Target: PAS fold-3 domain-containing protein from Candidatus Chloroploca.

Target sequence: MHFVMTQHLPTTPDTDSRSQLRATINLSGSIVSLDGAWHQQLGWPAEGLLDTIFVTHVYPDDLEHVISAIHLAVSNEQPVRFRCRYSHYNNSYLPINWQAHFKLDTLYIELIGLLAR

Starting binder: QLEKALEKLLNKIIKVEKAFDKFFERWNKLIKEYAKEAKKAGYRDDVMEKIRRKLQKELRPEAEEFEEEAKKALKELKKEKKELEKELKQ

Predicted structure:
Amino acid sequence: MHFVMTQHLPTTPDTDSRSQLRATINLSGSIVSLDGAWHQQLGWPAEGLLDTIFVTHVYPDDLEHVISAIHLAVSNEQPVRFRCRYSHYNNSYLPINWQAHFKLDTLYIELIGLLAR
Amino acid sequence: QLEKALEKLLNKIIKVEKAFDKFFERWNKLIKEYAKEAKKAGYRDDVMEKIRRKLQKELRPEAEEFEEEAKKALKELKKEKKELEKELKQ
Repeated sequence: MHFVMTQHLPTTPDTDSRSQLRATINLSGSIVSLDGAWHQQLGWPAEGLLDTIFVTHVYPDDLEHVISAIHLAVSNEQPVRFRCRYSHYNNSYLPINWQAHFKLDTLYIELIGLLAR
Repeated sequence: QLEKALEKLLNKIIKVEKAFDKFFERWNKLIKEYAKEAKKAGYRDDVMEKIRRKLQKELRPEAEEFEEEAKKALKELKKEKKELEKELKQ
């Protein structure tokens, strides 16, 4: 099991936001918005992932624990961390450390990813 | 009565939580079938694209219906919270 570091991260632009992958998904699992380093880190063009289901880009052997993590995040309304291999635009997979946070007021799940070491 | 208002609010919270659990149970079933198909296909790009589209097509209408029901329930929760706050100020 891989954890994101427990470092204190500020909520301002001076965090490591330039290397972050940020996604918002709806309850159907579809990506409604993207921000951050998707092209730089995973080669995706700016709109290449929009309106696709987030988890279909996860390496299939990692799907079970990813679905469990998202379910837990939605059920408890607390951030949940998980790691999975995620698709590069060239069809290879790279390990990403994710945090999922469900927002009850919008019914969106916000995802923040960093390339794993 | 205050007790009845609190019980009504709690019951709606439980109903929303149960709906989430049911939806994620359906989602997990479809995802497991997808993972099996991808493994059988050796992760070939043409097969993966087809399976991905099938999953999106099967999941999307149920998820949209669930999302509308969740929005309605959240709206009702907000109304009942406001009514409870009014009762407490008396």

All structures and binding effects here are model predictions, and experiments might show otherwise.

## Round 1: Position 25

What happens on changing the binder's glutamate 25 to aspartate, at a helix 1 position with no lasting target contact?

Result: Predicted affinity is essentially unchanged, so the starting binder remains the working design. The shorter acid finds no partner either.

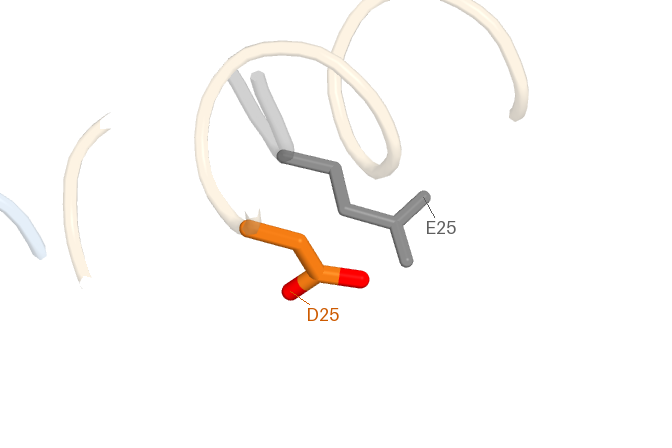
Glutamate 25 to aspartate, old side chain gray and new orange; target residues, blue in close-ups, are too distant to appear here. The close-ups each come from a single predicted structure, whose polar contacts are dashed; the discussion ignores those that don't recur across predictions.

## Round 2: Two phenylalanines

What about phenylalanine 20 to isoleucine with phenylalanine 66 to isoleucine? The first ring rests against target Val74 and Phe102, the second against target Leu27.

Result: The pair is a predicted loss and is dropped. No reliable bound arrangement emerges. Isoleucine may cover these hydrophobic residues less well than a broad ring, though either swap could be responsible.

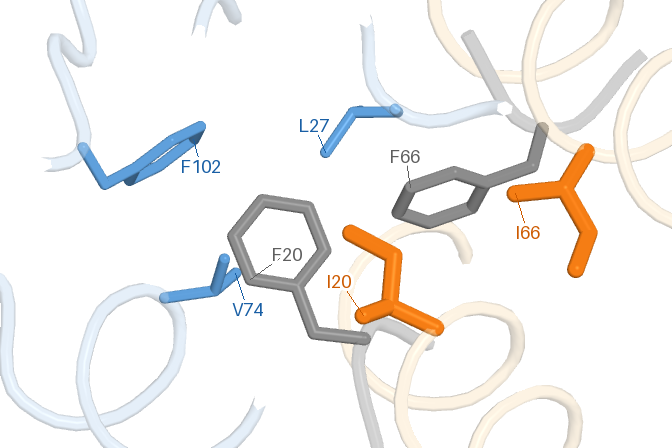
Phenylalanines 20 and 66 to isoleucine, with target Leu27, Val74 and Phe102.

## Round 3: Positions 39, 56 and 59

How do lysine 39 to asparagine, glutamine 56 to lysine and leucine 59 to glutamate fare? Binder Lys39 grazes target Asp61, while the other two, on helix 2, lie against target Ile53.

Result: The variant scores far below the working design and cannot be placed with confidence. A charged glutamate beside the target's nonpolar Ile53 is one plausible cause.

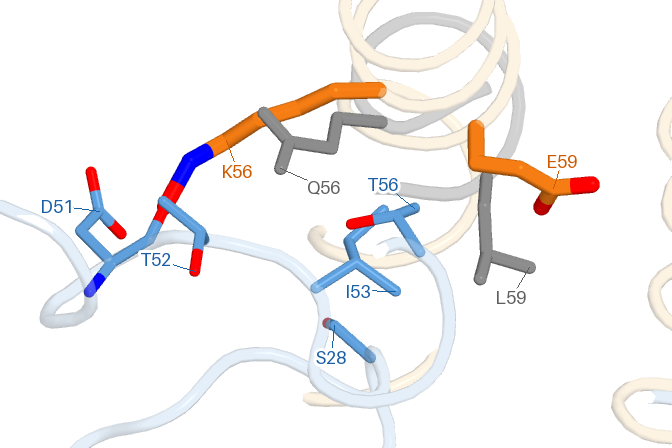
Glutamine 56 to lysine and leucine 59 to glutamate, near target Asp51, Ile53 and Thr56.

## Round 4: Position 2

Does leucine 2 to valine matter, at the start of helix 1 where the binder makes no persistent contact?

Result: The calculation shows no real preference, and leucine stays. Valine likewise leaves the target alone.

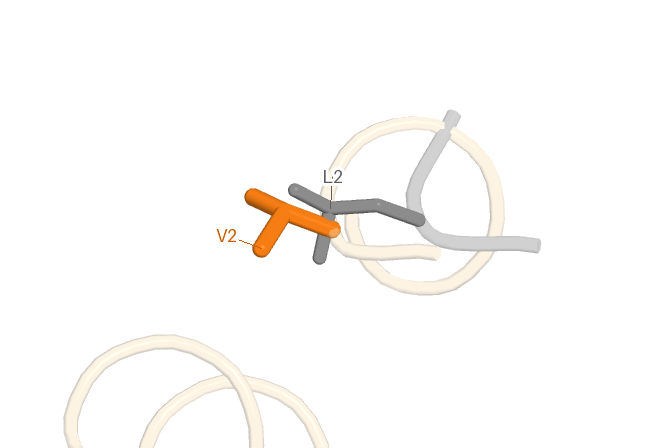
Leucine 2 to valine, with the old binder overlaid on the new pose and no target residue in range.

## Round 5: Positions 21, 52 and 74

What follows from aspartate 21 to glutamate, arginine 52 to lysine and leucine 74 to phenylalanine? The aspartate hydrogen-bonds to target His71, the arginine to the backbone of target Thr56, and the leucine touches target Leu104.

Result: Predicted affinity holds about level, and none is kept. Both hydrogen bonds disappear and binder Phe24 loses some packing, but the new ring reaches target Leu27, Phe102, Leu104 and Leu107. These changes may cancel out.

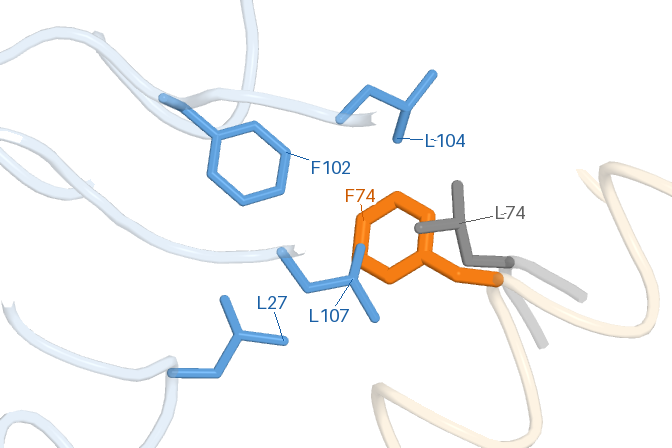
Leucine 74 to phenylalanine among target Leu27, Phe102, Leu104 and Leu107, with the old binder overlaid on the new pose.

## Round 6: Along helix 2

What do arginine 52 to leucine, glutamate 67 to proline and lysine 71 to leucine do? The arginine bonds to target Thr56, the glutamate skims target Asn26, Leu27 and Leu107, and the lysine leans on that same Leu107.

Result: The calculation strongly disfavors the set and gives no dependable pose. Leucine cannot replace arginine's side-chain hydrogen bond, and proline tends to break helices, so both may contribute.

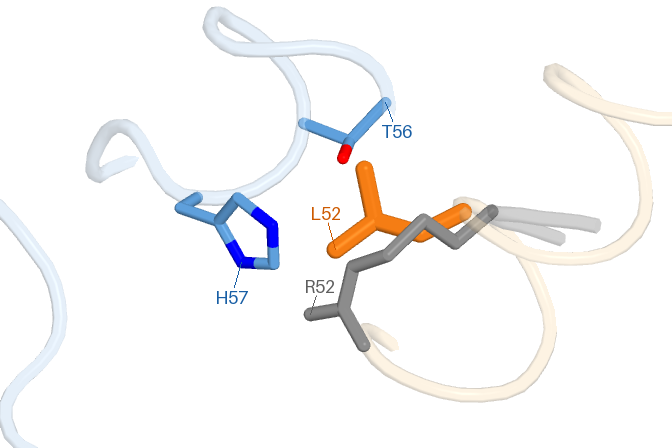
Arginine 52 to leucine beside target Thr56 and His57, with the variant overlaid on the earlier pose.

## Round 7: Positions 31, 34 and 52

How about isoleucine 31 to valine, tyrosine 34 to arginine and arginine 52 to threonine? The isoleucine meets target Leu63 and Ile67. The tyrosine also touches Leu63 and, like the arginine, bonds to the target's Thr56 backbone.

Result: This is expected to be a weaker binder and is set aside. Its placement is uncertain, but reduced hydrophobic cover and disrupted backbone bonds could explain the loss.

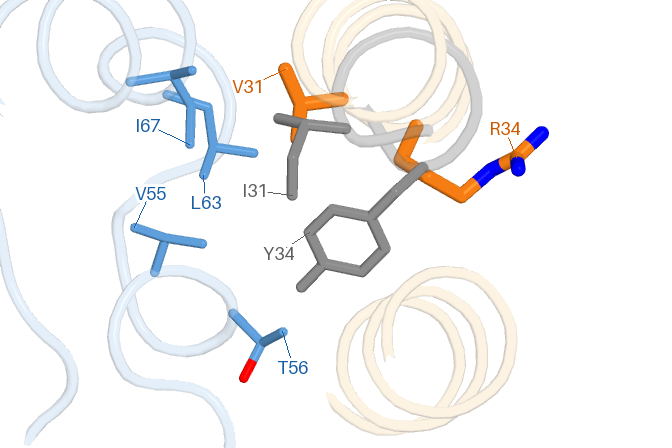
Isoleucine 31 to valine and tyrosine 34 to arginine, with target Val55, Thr56, Leu63 and Ile67.

## Round 8: Positions 63 and 66

What comes of alanine 63 to leucine with phenylalanine 66 to valine? These helix 2 neighbors sit against target Ser28 and Leu27, respectively.

Result: Predicted affinity is lower, and the working design stands. With no trustworthy pose, crowding by the leucine and loss of the ring both remain possible causes.

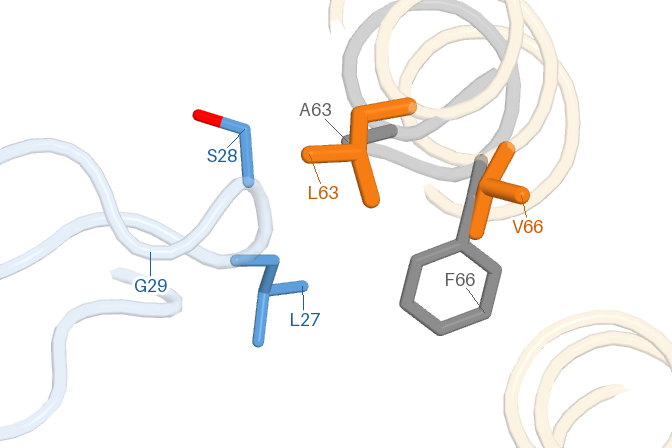
Alanine 63 to leucine and phenylalanine 66 to valine, overlaid on the earlier pose near target Leu27, Ser28 and Gly29.

## Round 9: Positions 48 and 66

What if phenylalanine 66 to valine comes with methionine 48 to arginine instead? The ring contacts target Leu27, and the methionine just brushes target Pro60.

Result: The pair scores about even with the working design and is not adopted. Binder Arg48 hydrogen-bonds to target Tyr93 and the Asn91 backbone, perhaps offsetting reduced contact with target Leu27 and Leu107.

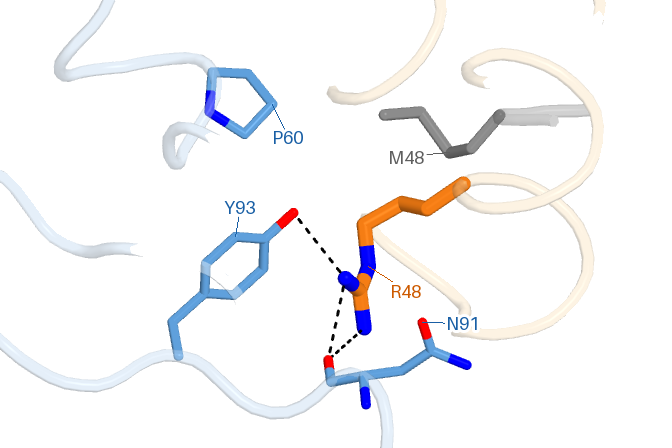
Methionine 48 to arginine, with target Pro60, Asn91 and Tyr93.

## Round 10: Position 17

What does glutamate 17 to arginine do, reversing a helix 1 charge that has no regular target partner?

Result: A large predicted gain makes this the working design. Binder Arg17 hydrogen-bonds to the backbone of target Ser75, probably because its long side chain offers donors that glutamate lacks. Binder Trp27 and Asn28 also gain hydrogen bonds, although some contacts elsewhere lapse.

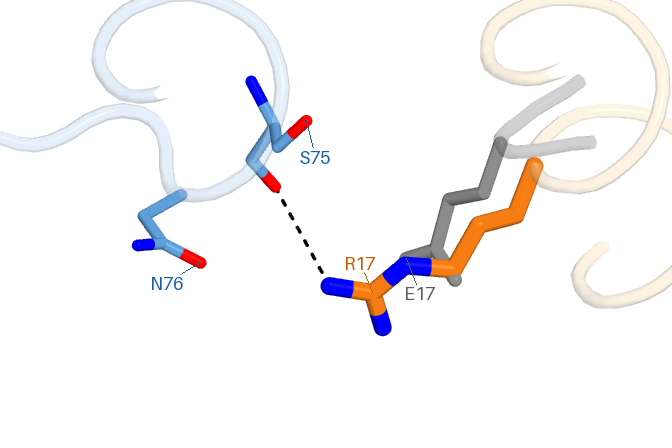
Glutamate 17 to arginine, with target Ser75 and Asn76.

## Round 11: The middle of helix 1

How do glutamate 25 to aspartate, tryptophan 27 to glutamine and lysine 32 to arginine combine? Only the tryptophan consistently engages the target, touching Val55, Ile67 and Ile70 and bonding to the Ser28 backbone.

Result: Predicted affinity is higher, and all three carry forward. Binder Arg32 forms a salt bridge with target Glu64, binder Gln27 bonds to the target's Leu27 backbone, and binder Lys39 pairs with target Asp61. The new charge pairs may outweigh the lost tryptophan packing. The aspartate, neutral alone earlier, probably adds little.

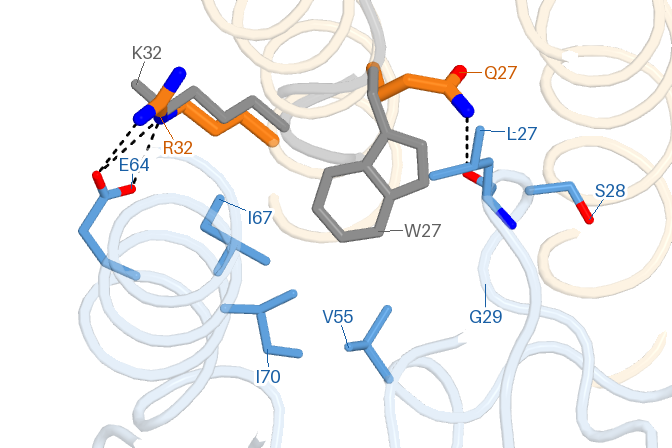
Tryptophan 27 to glutamine and lysine 32 to arginine, near target Leu27, Ser28, Glu64 and Ile67.

## Round 12: Positions 35 and 56

What about alanine 35 to tyrosine with glutamine 56 to lysine? The alanine scarcely reaches target Leu63, while the glutamine touches target Ile53 and bonds to the Asp51 backbone.

Result: The calculation favors the pair, and both join the working design. The pose shifts. Binder Tyr35 covers target Pro60 and Leu63 and bonds to the Thr56 backbone, while binder Lys56 keeps its backbone bond and adds a salt bridge to target Asp51. Fuller packing and charge pairing may both help, which suggests the lysine was not the main problem in round 3.

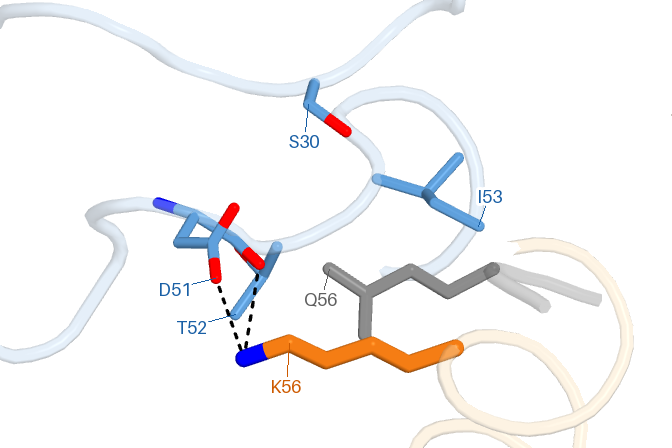
Glutamine 56 to lysine, with target Ser30, Asp51, Thr52 and Ile53.

## Round 13: Positions 23 and 63

What happens with phenylalanine 23 to leucine and alanine 63 to leucine? The ring rests on target Ser28, which the alanine only grazes.

Result: A large predicted loss rules out the pair. Both leucines touch Ser28, but binder Val16 and Arg17 lose packing against target Leu107, Val74 and Ser75. Leucine at 63 also appears in round 8's loss, so bulk there may displace the binder, though it is never tested alone.

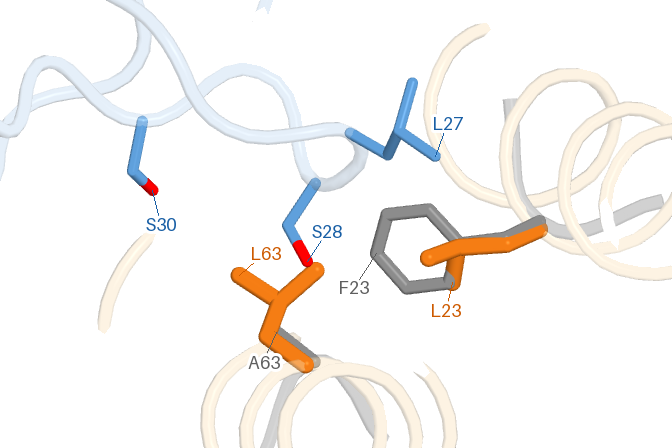
Phenylalanine 23 and alanine 63 to leucine, with target Leu27, Ser28 and Ser30.

## Round 14: Position 45

Does aspartate 45 to glutamine alter anything where helix 2 meets target Asn91?

Result: Predicted binding hardly moves, and aspartate stays. Glutamine makes the same contact, suggesting the charge is dispensable.

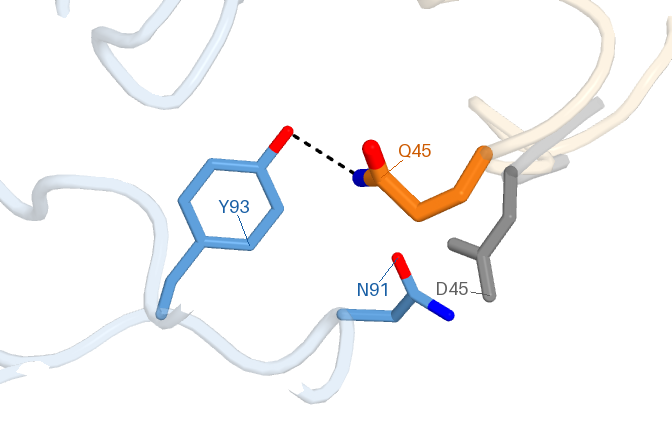
Aspartate 45 to glutamine, with target Asn91 and Tyr93.

## Round 15: Positions 24, 55 and 67

How do phenylalanine 24 to valine, leucine 55 to valine and glutamate 67 to glutamine fare? The ring spans target Ile67, Ile70 and His71, the leucine skims target Ile53 and Thr56, and the glutamate touches target Asn26 and bonds to Ser28's side chain and backbone.

Result: This is expected to be a much weaker binder and is discarded. Binder Val24 hardly reaches target Ile67, binder Val55 settles on target Thr56, and binder Gln67 loses the backbone bond. The missing ring and bond are both plausible causes.

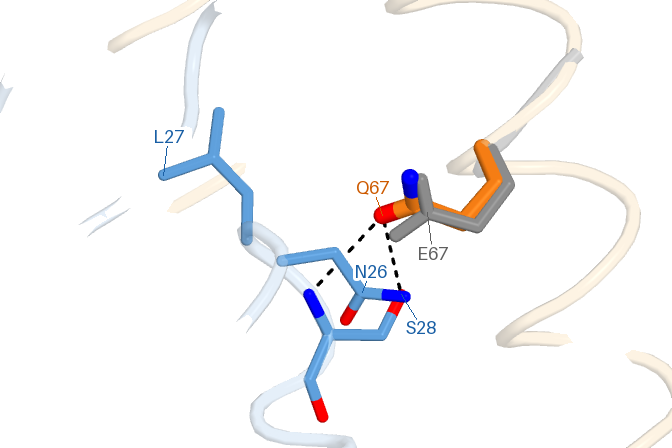
Glutamate 67 to glutamine, with target Asn26, Leu27 and Ser28.

## Round 16: Position 24

What does phenylalanine 24 to leucine do alone, replacing the ring against target Ile67, Ile70 and His71?

Result: Predicted affinity is similar, and phenylalanine stays. Leucine contacts target His71 and Val74 as nearby contacts rearrange, so a sizable hydrophobic side chain seems sufficient.

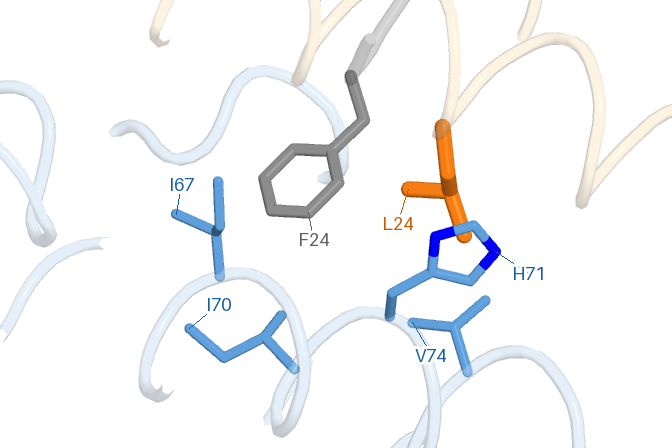
Phenylalanine 24 to leucine, with target Ile67, Ile70, His71 and Val74.

## What the predictions favor

The best design comes from round 12 and scores far above the start, with a confidently modelled interface. It carries Arg17, Asp25, Gln27, Arg32, Tyr35 and Lys56.

Final sequence: QLEKALEKLLNKIIKVRKAFDKFFDRQNKLIREYYKEAKKAGYRDDVMEKIRRKLKKELRPEAEEFEEEAKKALKELKKEKKELEKELKQ

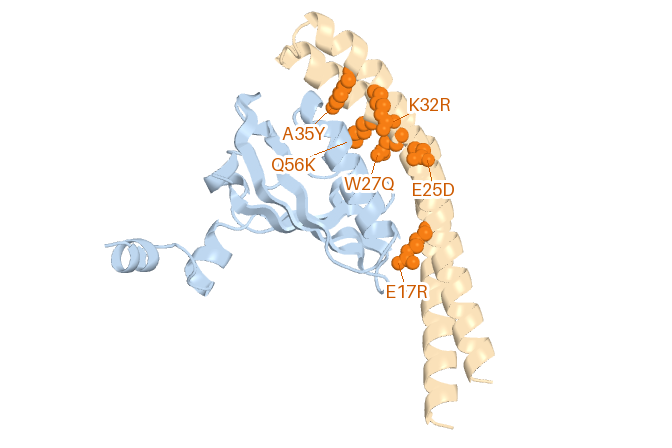
The final complex, with target pale blue, binder pale orange and changed side chains as orange spheres.

The predictions favor large hydrophobic side chains at binder positions 20 and 24, facing target Leu27, Ile67, Ile70 and Val74. Around them, the clearest single gain is binder Arg17 reaching the target backbone at Val74 or Ser75. Favored in combination with other swaps are positive charges at 32 and 56, opposite target Glu64 and Asp51, and tyrosine at 35, over target Pro60 and Leu63.

The favored design also keeps binder Arg52 and Glu67 bonded to the target backbone at Thr56 and Ser28. The likeliest things to avoid in the binder, each inferred from grouped swaps, are isoleucine at 20, valine at 24, an acid at 59, bulk at 63 and proline within helix 2.